Designing a minibinder against ribosomal protein S27

The target was ribosomal protein S27 from Alphaproteobacteria, or possibly one domain of it. Its binding site combined an exposed strand edge, the face of a neighbouring helix and a patch of loop and short helix to one side.

Target sequence: MLTALVLVCSIVATPDLRNCDALNARIVMLVPQAYESPVTCAMHGQAYLAETAIGRALSGNDRVKIVCLRQEALNELIAKLPNQ

Starting binder, 94 residues: MSVEEILKEKALKLIELLESGKEEEAQKLAEEIVKLMKENKISGLPFKDPKYPKLTISLYAVPYENDEGEKDGVYIILEDENGEAEAYWVIVKN

In silico complex, binder last:
């Protein structure tokens, strides 16, 4: 089971999309459902973003990266983030 | 080259452009990818390549709608050996 983490990064801050991560993204969204495959996880991540005001208002400087993680890796990532 | 081989080559180039911050070139290439996939009725293309031996790469073209109307999107999905993934997503401009 995979959870989608949707990252909206700035092309100015992270011109190399590999460097777009939860610590430097403008916006970090956690999709509240889990999925069985990387393809469905990525597509639902994008669909979730597209239904938000944020996703409808993305600018030309915005880059979207979707990270599909198992719960263990997600828990490790969340533990590293500052308090939301 | 077959259409599938052309698409694989374009997908690998798109990855490189997105990782280099070359957004204008990436946008133009994504537009070419969408056109080619639509013309050949291909919605998704999973493949492996020796350049990325530990990854399975998938290329998808999917319709997208925002406040400006109907658009298309291109996904590049990079699945690792553990079944986790990162996906780059590109909106194709009108």
């Amino acid at each position: 089971m995979l959870t989608a983490l949707v990252l909206v990064c700035s092309i100015v801050a992270t011109p190399d999309l590999r460097n777009c991560d939860a610590l430097n993204a403008r916006i970090v969204m956690l999709v509240p459902q889990a999925y069985e495959s990387p393809v469905t996880c990525a597509m639902h991540g994008q669909a979730y973003l597209a239904e938000t005001a944020i996703g409808r208002a993305l600018s030309g400087n915005d880059r979207v990266k979707i990270v599909c993680l198992r719960q263990e890796a997600l828990n490790e990532l969340i533990a590293k983030l500052p308090n939301q | 080259m077959s259409v599938e081989e052309i698409l694989k080559e374009k997908a690998l180039k798109l990855i490189e452009l997105l990782e280099s911050g070359k957004e204008e070139e990436a946008q133009k290439l994504a537009e070419e990818i969408v056109k080619l996939m639509k013309e050949n009725k291909i919605s998704g293309l999973p493949f492996k390549d020796p350049k990325y031996p530990k990854l399975t790469i998938s290329l998808y073209a999917v319709p997208y709608e925002n406040d400006e109307g109907e658009k298309d999107g291109v996904y590049i999905i990079l699945e690792d050996e553990n079944g986790e993934a990162e996906a780059y997503w590109v909106i194709v401009k009108n």

All structures and outcomes described here came from computation, and none was measured in an experiment.

In the starting model, binder residues 85, 87 and 89 paired through their backbones with target Cys68, Ile66 and Val64. The binder's sheet covered the target helix from Pro38 to Ala50, while binder residues 18 to 23 met the side patch around target Leu17 and Arg63. A script chose the replacements, and each step was made on and compared with the current lead, meaning the best design up to that point.

1. L18I/A85P ranked far worse than the starting design. Binder Leu18 had made backbone hydrogen bonds to target Leu17 and Arg63, and binder Ala85 had paired with target Cys68. The variant could not be placed reliably, so its contacts were unknown. Proline lacks an amide hydrogen and plausibly disrupted the strand pairing, although its effect was not separated from that of L18I.

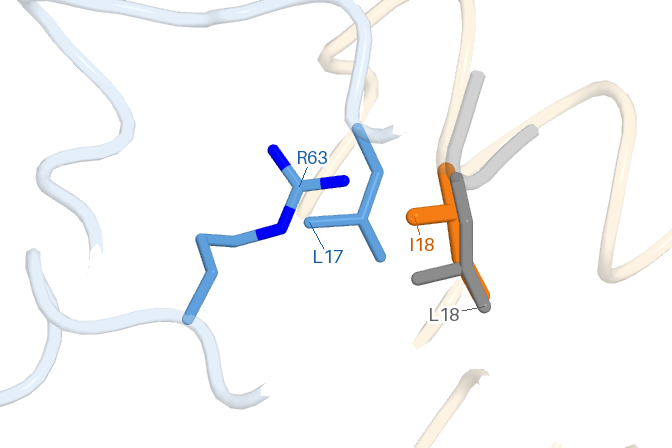
L18I near target Leu17 and Arg63, with the variant laid onto the earlier design's pose and, as in all close-ups, the old side chain gray, the new one orange and target residues blue. In every panel, a dashed line is a polar contact in that particular model; a bond that most other predictions lack is treated as absent in the text.

2. Y60F was predicted to be harmless but no improvement, so the starting design remained the current lead. Phenylalanine lay against target Val39 and Met43 just as tyrosine had, suggesting that this hydrophobic patch had little use for the hydroxyl.

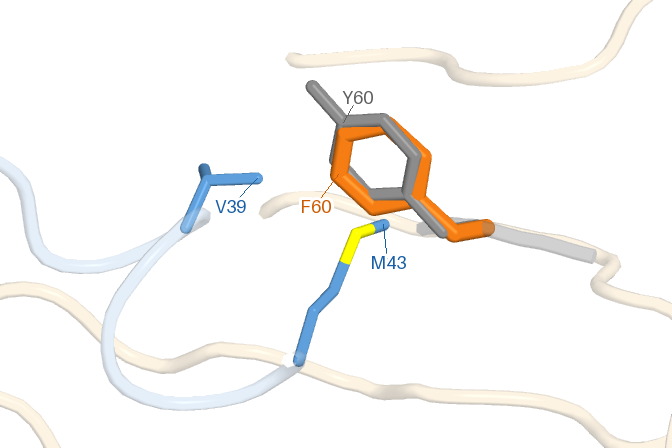
Y60F beside target Val39 and Met43.

3. With L18M/A87I, predicted affinity fell sharply. Binder Met18 touched target Leu17 but lacked the leucine's backbone hydrogen bonds. Binder Ile87 stayed paired with target Ile66 and added contact with Ala42, Ile66 and Cys68, while binder Trp89 lost its backbone bond to target Val64. Extra bulk may have levered the strands apart, but either replacement could have been responsible.

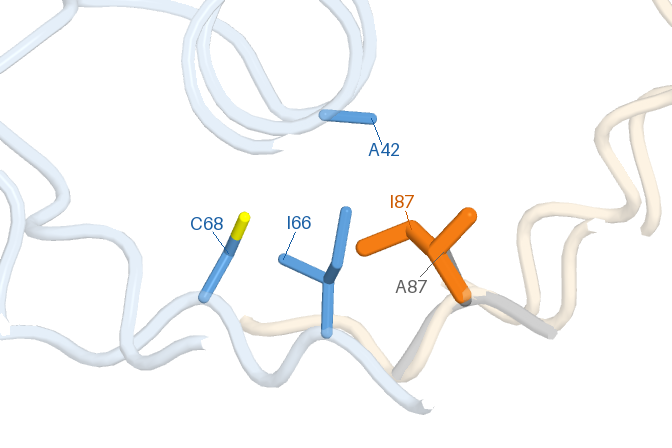
A87I among target Ala42, Ile66 and Cys68.

4. E84R made the modelled interface deteriorate greatly. The glutamate had rested against target Leu69 and Arg70 and hydrogen-bonded to the Arg70 backbone. Arginine lost that bond and lay along target Val67 and Leu69 instead. The likely cause was the exchange of a hydrogen-bond acceptor for a positive charge beside a target arginine.

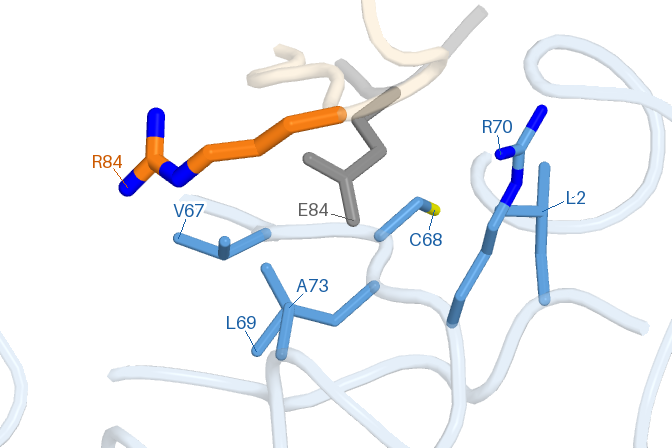
E84R with target Val67, Leu69 and Arg70.

5. D67T/W89Y ranked better and became the current lead. Binder Tyr89 preserved the tryptophan's contacts with target Gln46 and Val64, including the backbone pairing, and added a hydrogen bond to Gln46. Binder Thr67 gave up the aspartate's salt bridge to target Arg56, but binder Asn66 and Glu68 settled against that arginine, with Asn66 also reaching target Ala50. A ring with a polar tip seemed well suited to the glutamine, though the loop rearrangement could also have supplied the gain.

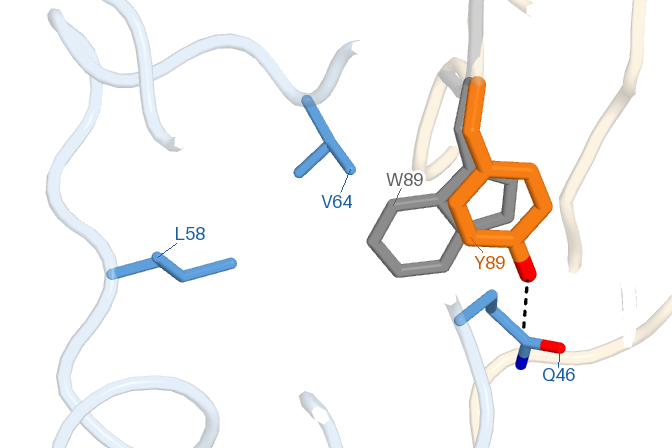
W89Y with target Gln46, Leu58 and Val64.

6. Y60F, repeated on the new lead, left predicted affinity about level and was not kept. Here the tyrosine touched target Val39, whereas phenylalanine reached Met43 as well. The hydroxyl again appeared dispensable.

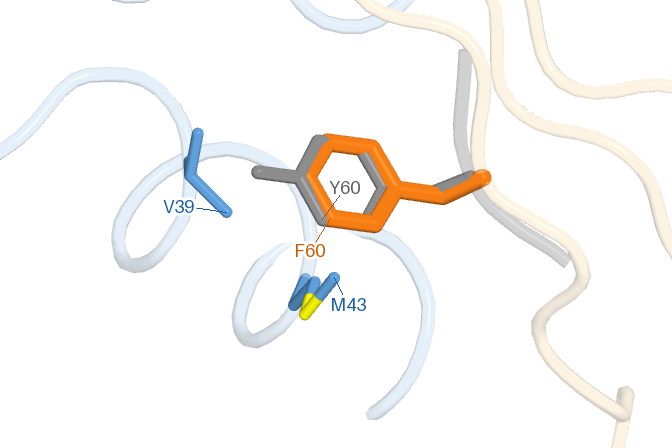
Y60F next to target Val39 and Met43.

7. E23F was predicted to be very harmful. The glutamate had touched target Ile11 and formed a salt bridge with Arg63. The ring spread across target Ile11, Pro15, Leu17 and Arg63, but the salt bridge disappeared, as did the backbone hydrogen bonds from binder Leu18 and Gly21. Broader hydrophobic contact apparently could not repay the loss of this polar network.

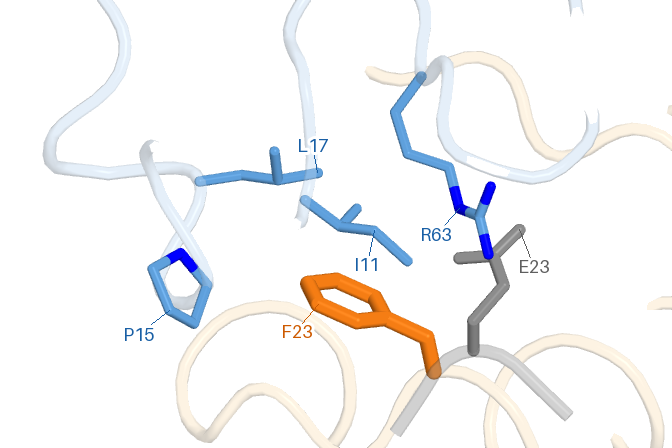
E23F among target Ile11, Pro15, Leu17 and Arg63.

8. E23V/A85Y ranked worse. Binder Val23 touched target Arg63 but could not form a salt bridge, and nearby backbone bonds changed partners. Binder Tyr85 remained paired with target Cys68 and extended its contacts to Leu2. Losing the acid at position 23 would fit the previous step, although the tyrosine may also have carried a cost.

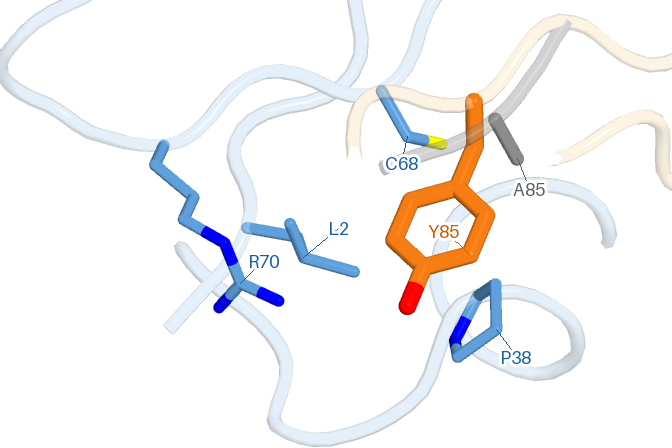
A85Y with target Leu2, Pro38, Cys68 and Arg70.

9. Predicted affinity fell with Y89D. Aspartate still touched target Gln46 but lost the hydrogen bond to it, along with both the side-chain contact and the backbone pairing with target Val64. This suggested that a large ring helped seat this end of the binder strand in a way a short, charged side chain could not.

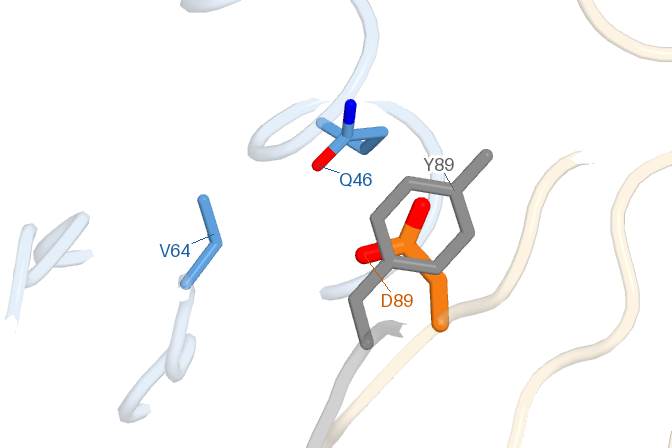
Y89D beside target Gln46 and Val64.

10. A85N/E86D ranked far worse. In the current lead, binder Ala85 sat against target Pro38 and paired with Cys68, while binder Glu86 lay across target Lys65 and Val67, forming a salt bridge with the lysine. No trustworthy arrangement of the new complex emerged. Asparagine and aspartate are both poor strand formers, so together they may have unsettled the pairing strand.

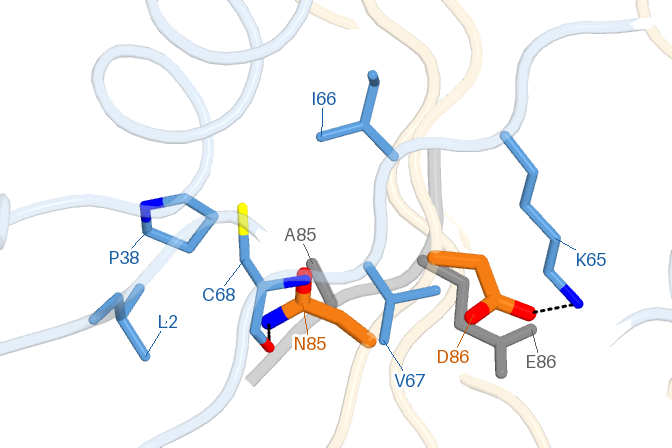
A85N/E86D with target Leu2, Pro38 and the stretch from Lys65 to Cys68.

11. L18F/A87T made little difference to the ranking and was set aside. Binder Phe18 only grazed target Leu17, but the backbones of binder Glu19 and Gly21 took over the hydrogen bonds to target Leu17 and Arg63. Binder Thr87 kept its pairing with target Ile66 and touched Ala42. Threonine may have fitted more easily than the larger isoleucine of step 3, though neither was tried alone.

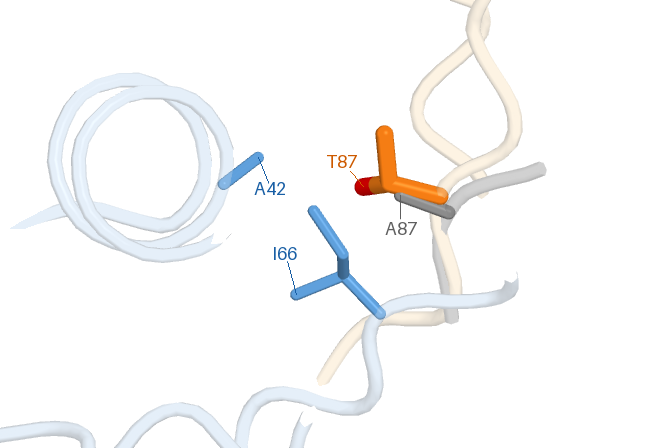
A87T near target Ala42 and Ile66.

12. I91G was predicted to be harmless, and the current lead stood. The isoleucine had only brushed target Leu58, and glycine made no lasting contact, consistent with a peripheral position. Binder Tyr64 and Asn66 also lost contact with target Ala50, at no evident cost.

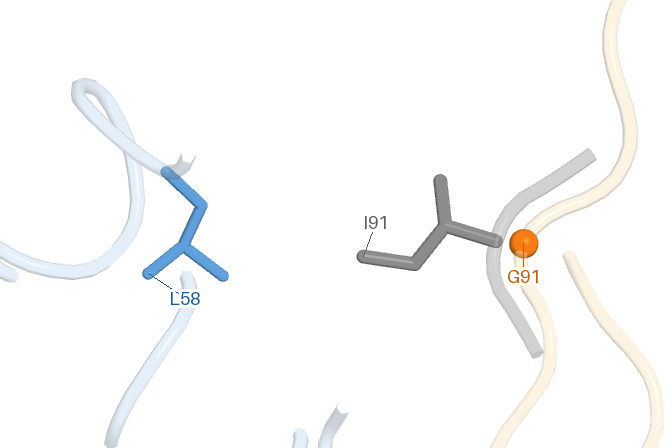
I91G near target Leu58.

13. After E79D/E86L the ranking was essentially unchanged, and neither replacement was kept. The shorter binder Asp79 drew back from target Pro38. Binder Leu86 still leaned on target Lys65, without the salt bridge or the Val67 contact. That salt bridge therefore seemed optional, and its loss alone was unlikely to explain step 10.

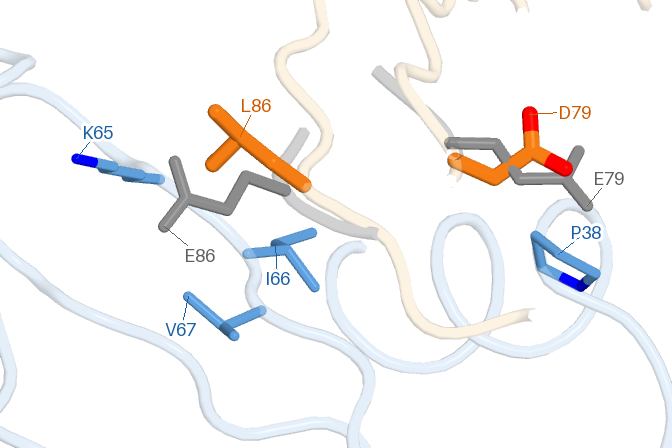
E79D/E86L with target Pro38, Lys65, Ile66 and Val67.

14. The modelled interface deteriorated with G21F/Y60F. Binder Gly21 had made a backbone hydrogen bond to target Pro15, whereas the new ring lay over target Ser10, Ile11, Pro15, Leu17 and Arg63 without that bond. Binder Phe60 retained the contact with target Val39. Since Y60F alone had been neutral on this lead, G21F was the likely cause, perhaps because the loop needed glycine's small size or backbone freedom.

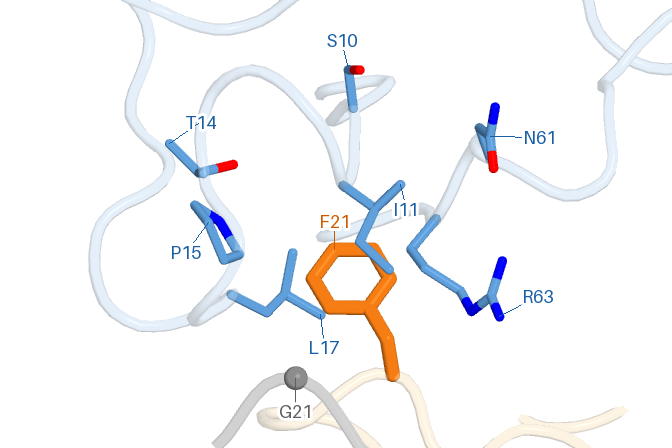
G21F among target Ser10, Ile11, Pro15, Leu17 and Arg63.

15. With Y75L, predicted affinity rose, and the replacement joined D67T/W89Y in the current lead. The tyrosine had contacted target Ala42, Met43, Gln46 and Ile66 and hydrogen-bonded to the Ala42 backbone. Leucine touched only Ala42 and Met43, but binder Val62 now reached target Gln46, and binder Tyr64 rested against target Gly55. A smaller hydrophobic side chain may have let the surrounding sheet fit the helix more closely.

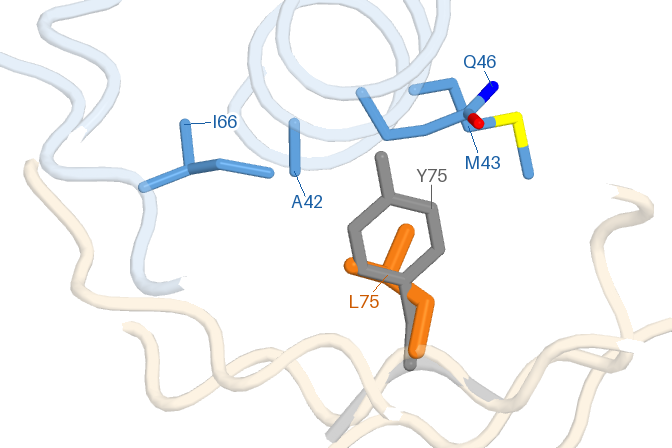
Y75L with target Ala42, Met43, Gln46 and Ile66.

16. E23D/Y60M ranked about level with the new lead and was not adopted. Binder Asp23 maintained contact with target Ile11 and Arg63 and formed a salt bridge to the latter, which the glutamate lacked in this lead. Binder Met60 only skimmed target Val39 and Met43, where tyrosine had made fuller contact. Either both replacements were tolerated or their effects cancelled.

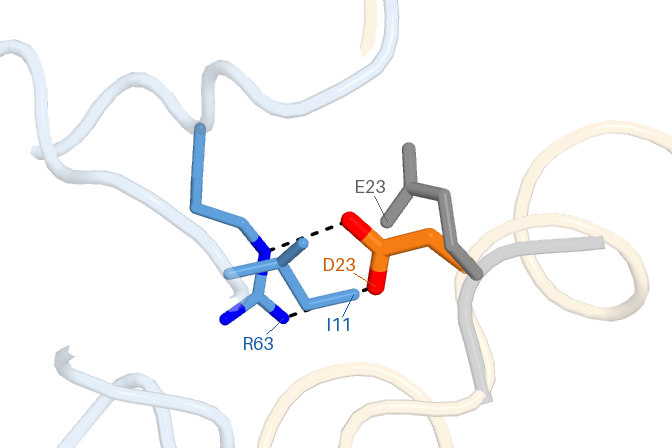
E23D beside target Ile11 and Arg63.

17. Y64W/Y88A was predicted to be severely harmful. Binder Tyr64 had lain against target Ala50 and Gly55, hydrogen-bonding to the Gly55 backbone, and binder Tyr88 had covered target Leu17 and Lys65. The variant's placement was too uncertain to interpret. Crowding by tryptophan, a gap left by alanine, or both could have accounted for the result.

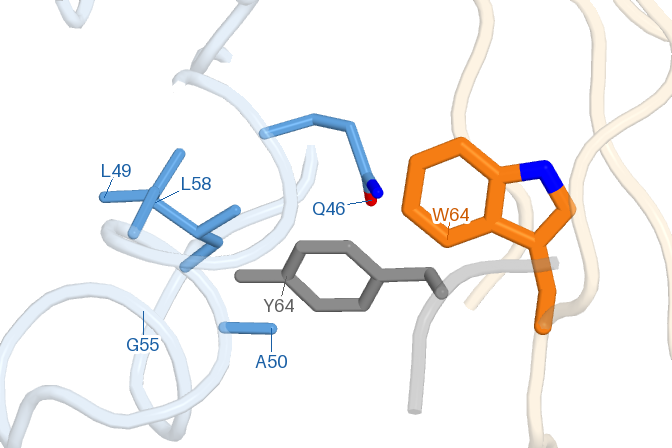
Y64W near target Gln46, Ala50 and Gly55, with the variant superimposed on the earlier design's pose.

18. E23D/N82H left predicted affinity much as it was, so the current lead was retained. Binder Asp23 again touched target Ile11 and formed a salt bridge with Arg63. Binder His82 hydrogen-bonded to target Arg70 through its backbone, as asparagine had, which probably explained why the side chain mattered little.

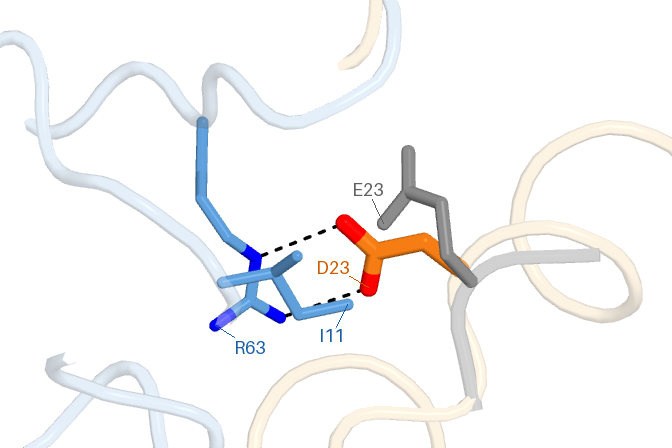
E23D with target Ile11 and Arg63.

19. N66G/E84I ranked far worse. Binder Gly66 lost the asparagine's contact with target Ala50 and the hydrogen bond to its backbone. Binder Ile84 made only glancing contact with target Cys68, Leu69 and Arg70, and the bond to the Arg70 backbone was gone. That loss echoed step 4, although the glycine could have contributed too.

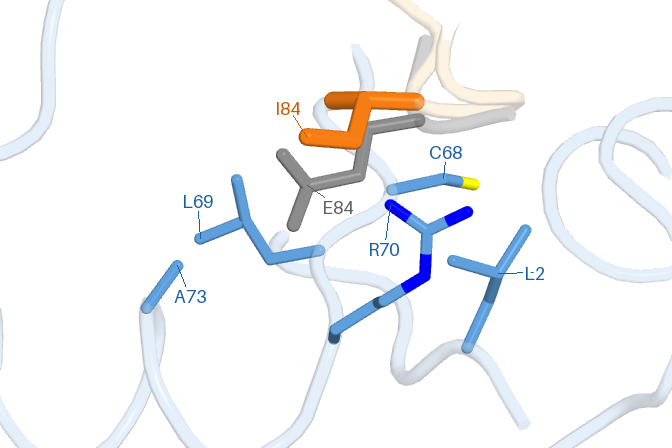
E84I near target Cys68, Leu69 and Arg70.

The best design overall came from step 15 and carried D67T/Y75L/W89Y. It ranked far better than the start, and its interface was predicted with confidence.

Final binder sequence: MSVEEILKEKALKLIELLESGKEEEAQKLAEEIVKLMKENKISGLPFKDPKYPKLTISLYAVPYENTEGEKDGVLIILEDENGEAEAYYVIVKN

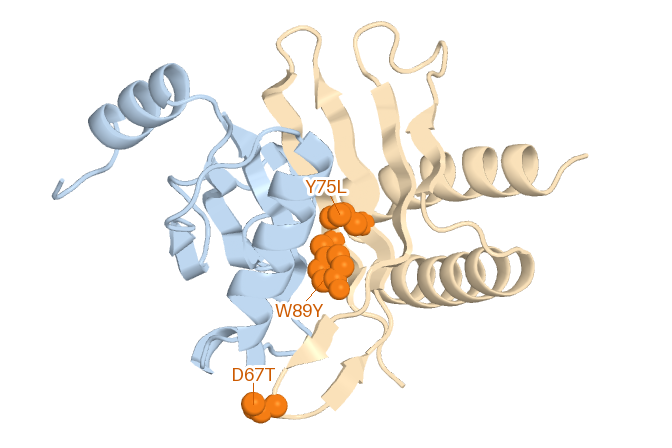
The whole final complex, with the target pale blue, the binder pale orange and the side chains that differ from the start as orange spheres.

The predictions favored a binder whose residues 85, 87 and 89 paired with the target's exposed strand. Alanine served at 85, and alanine or threonine at 87. Position 89 favored an aromatic ring, with tyrosine also offering a hydrogen bond to target Gln46, and position 84 favored a glutamate able to reach the backbone of target Arg70. Against the target helix, binder position 75 did better with leucine than with tyrosine, while position 60 accepted tyrosine, phenylalanine or methionine. At the side patch, the models favored glycine at binder position 21 and either acid at 23, near target Arg63. Binder Tyr64, Asn66 and Tyr88 looked worth preserving, although each was changed only alongside another residue, and the same doubt applied to any benefit from Thr67.

The predictions argued against aromatic bulk at binder positions 21 and 23, a positive charge at 84 and aspartate at 89. Less directly, they disfavored poor strand formers at 85 and 86 and a bulky side chain at 87. Larger side chains often touched more of the target in designs that ranked worse, so intact strand pairing and well-matched polar partners were better guides to predicted affinity than added contact alone.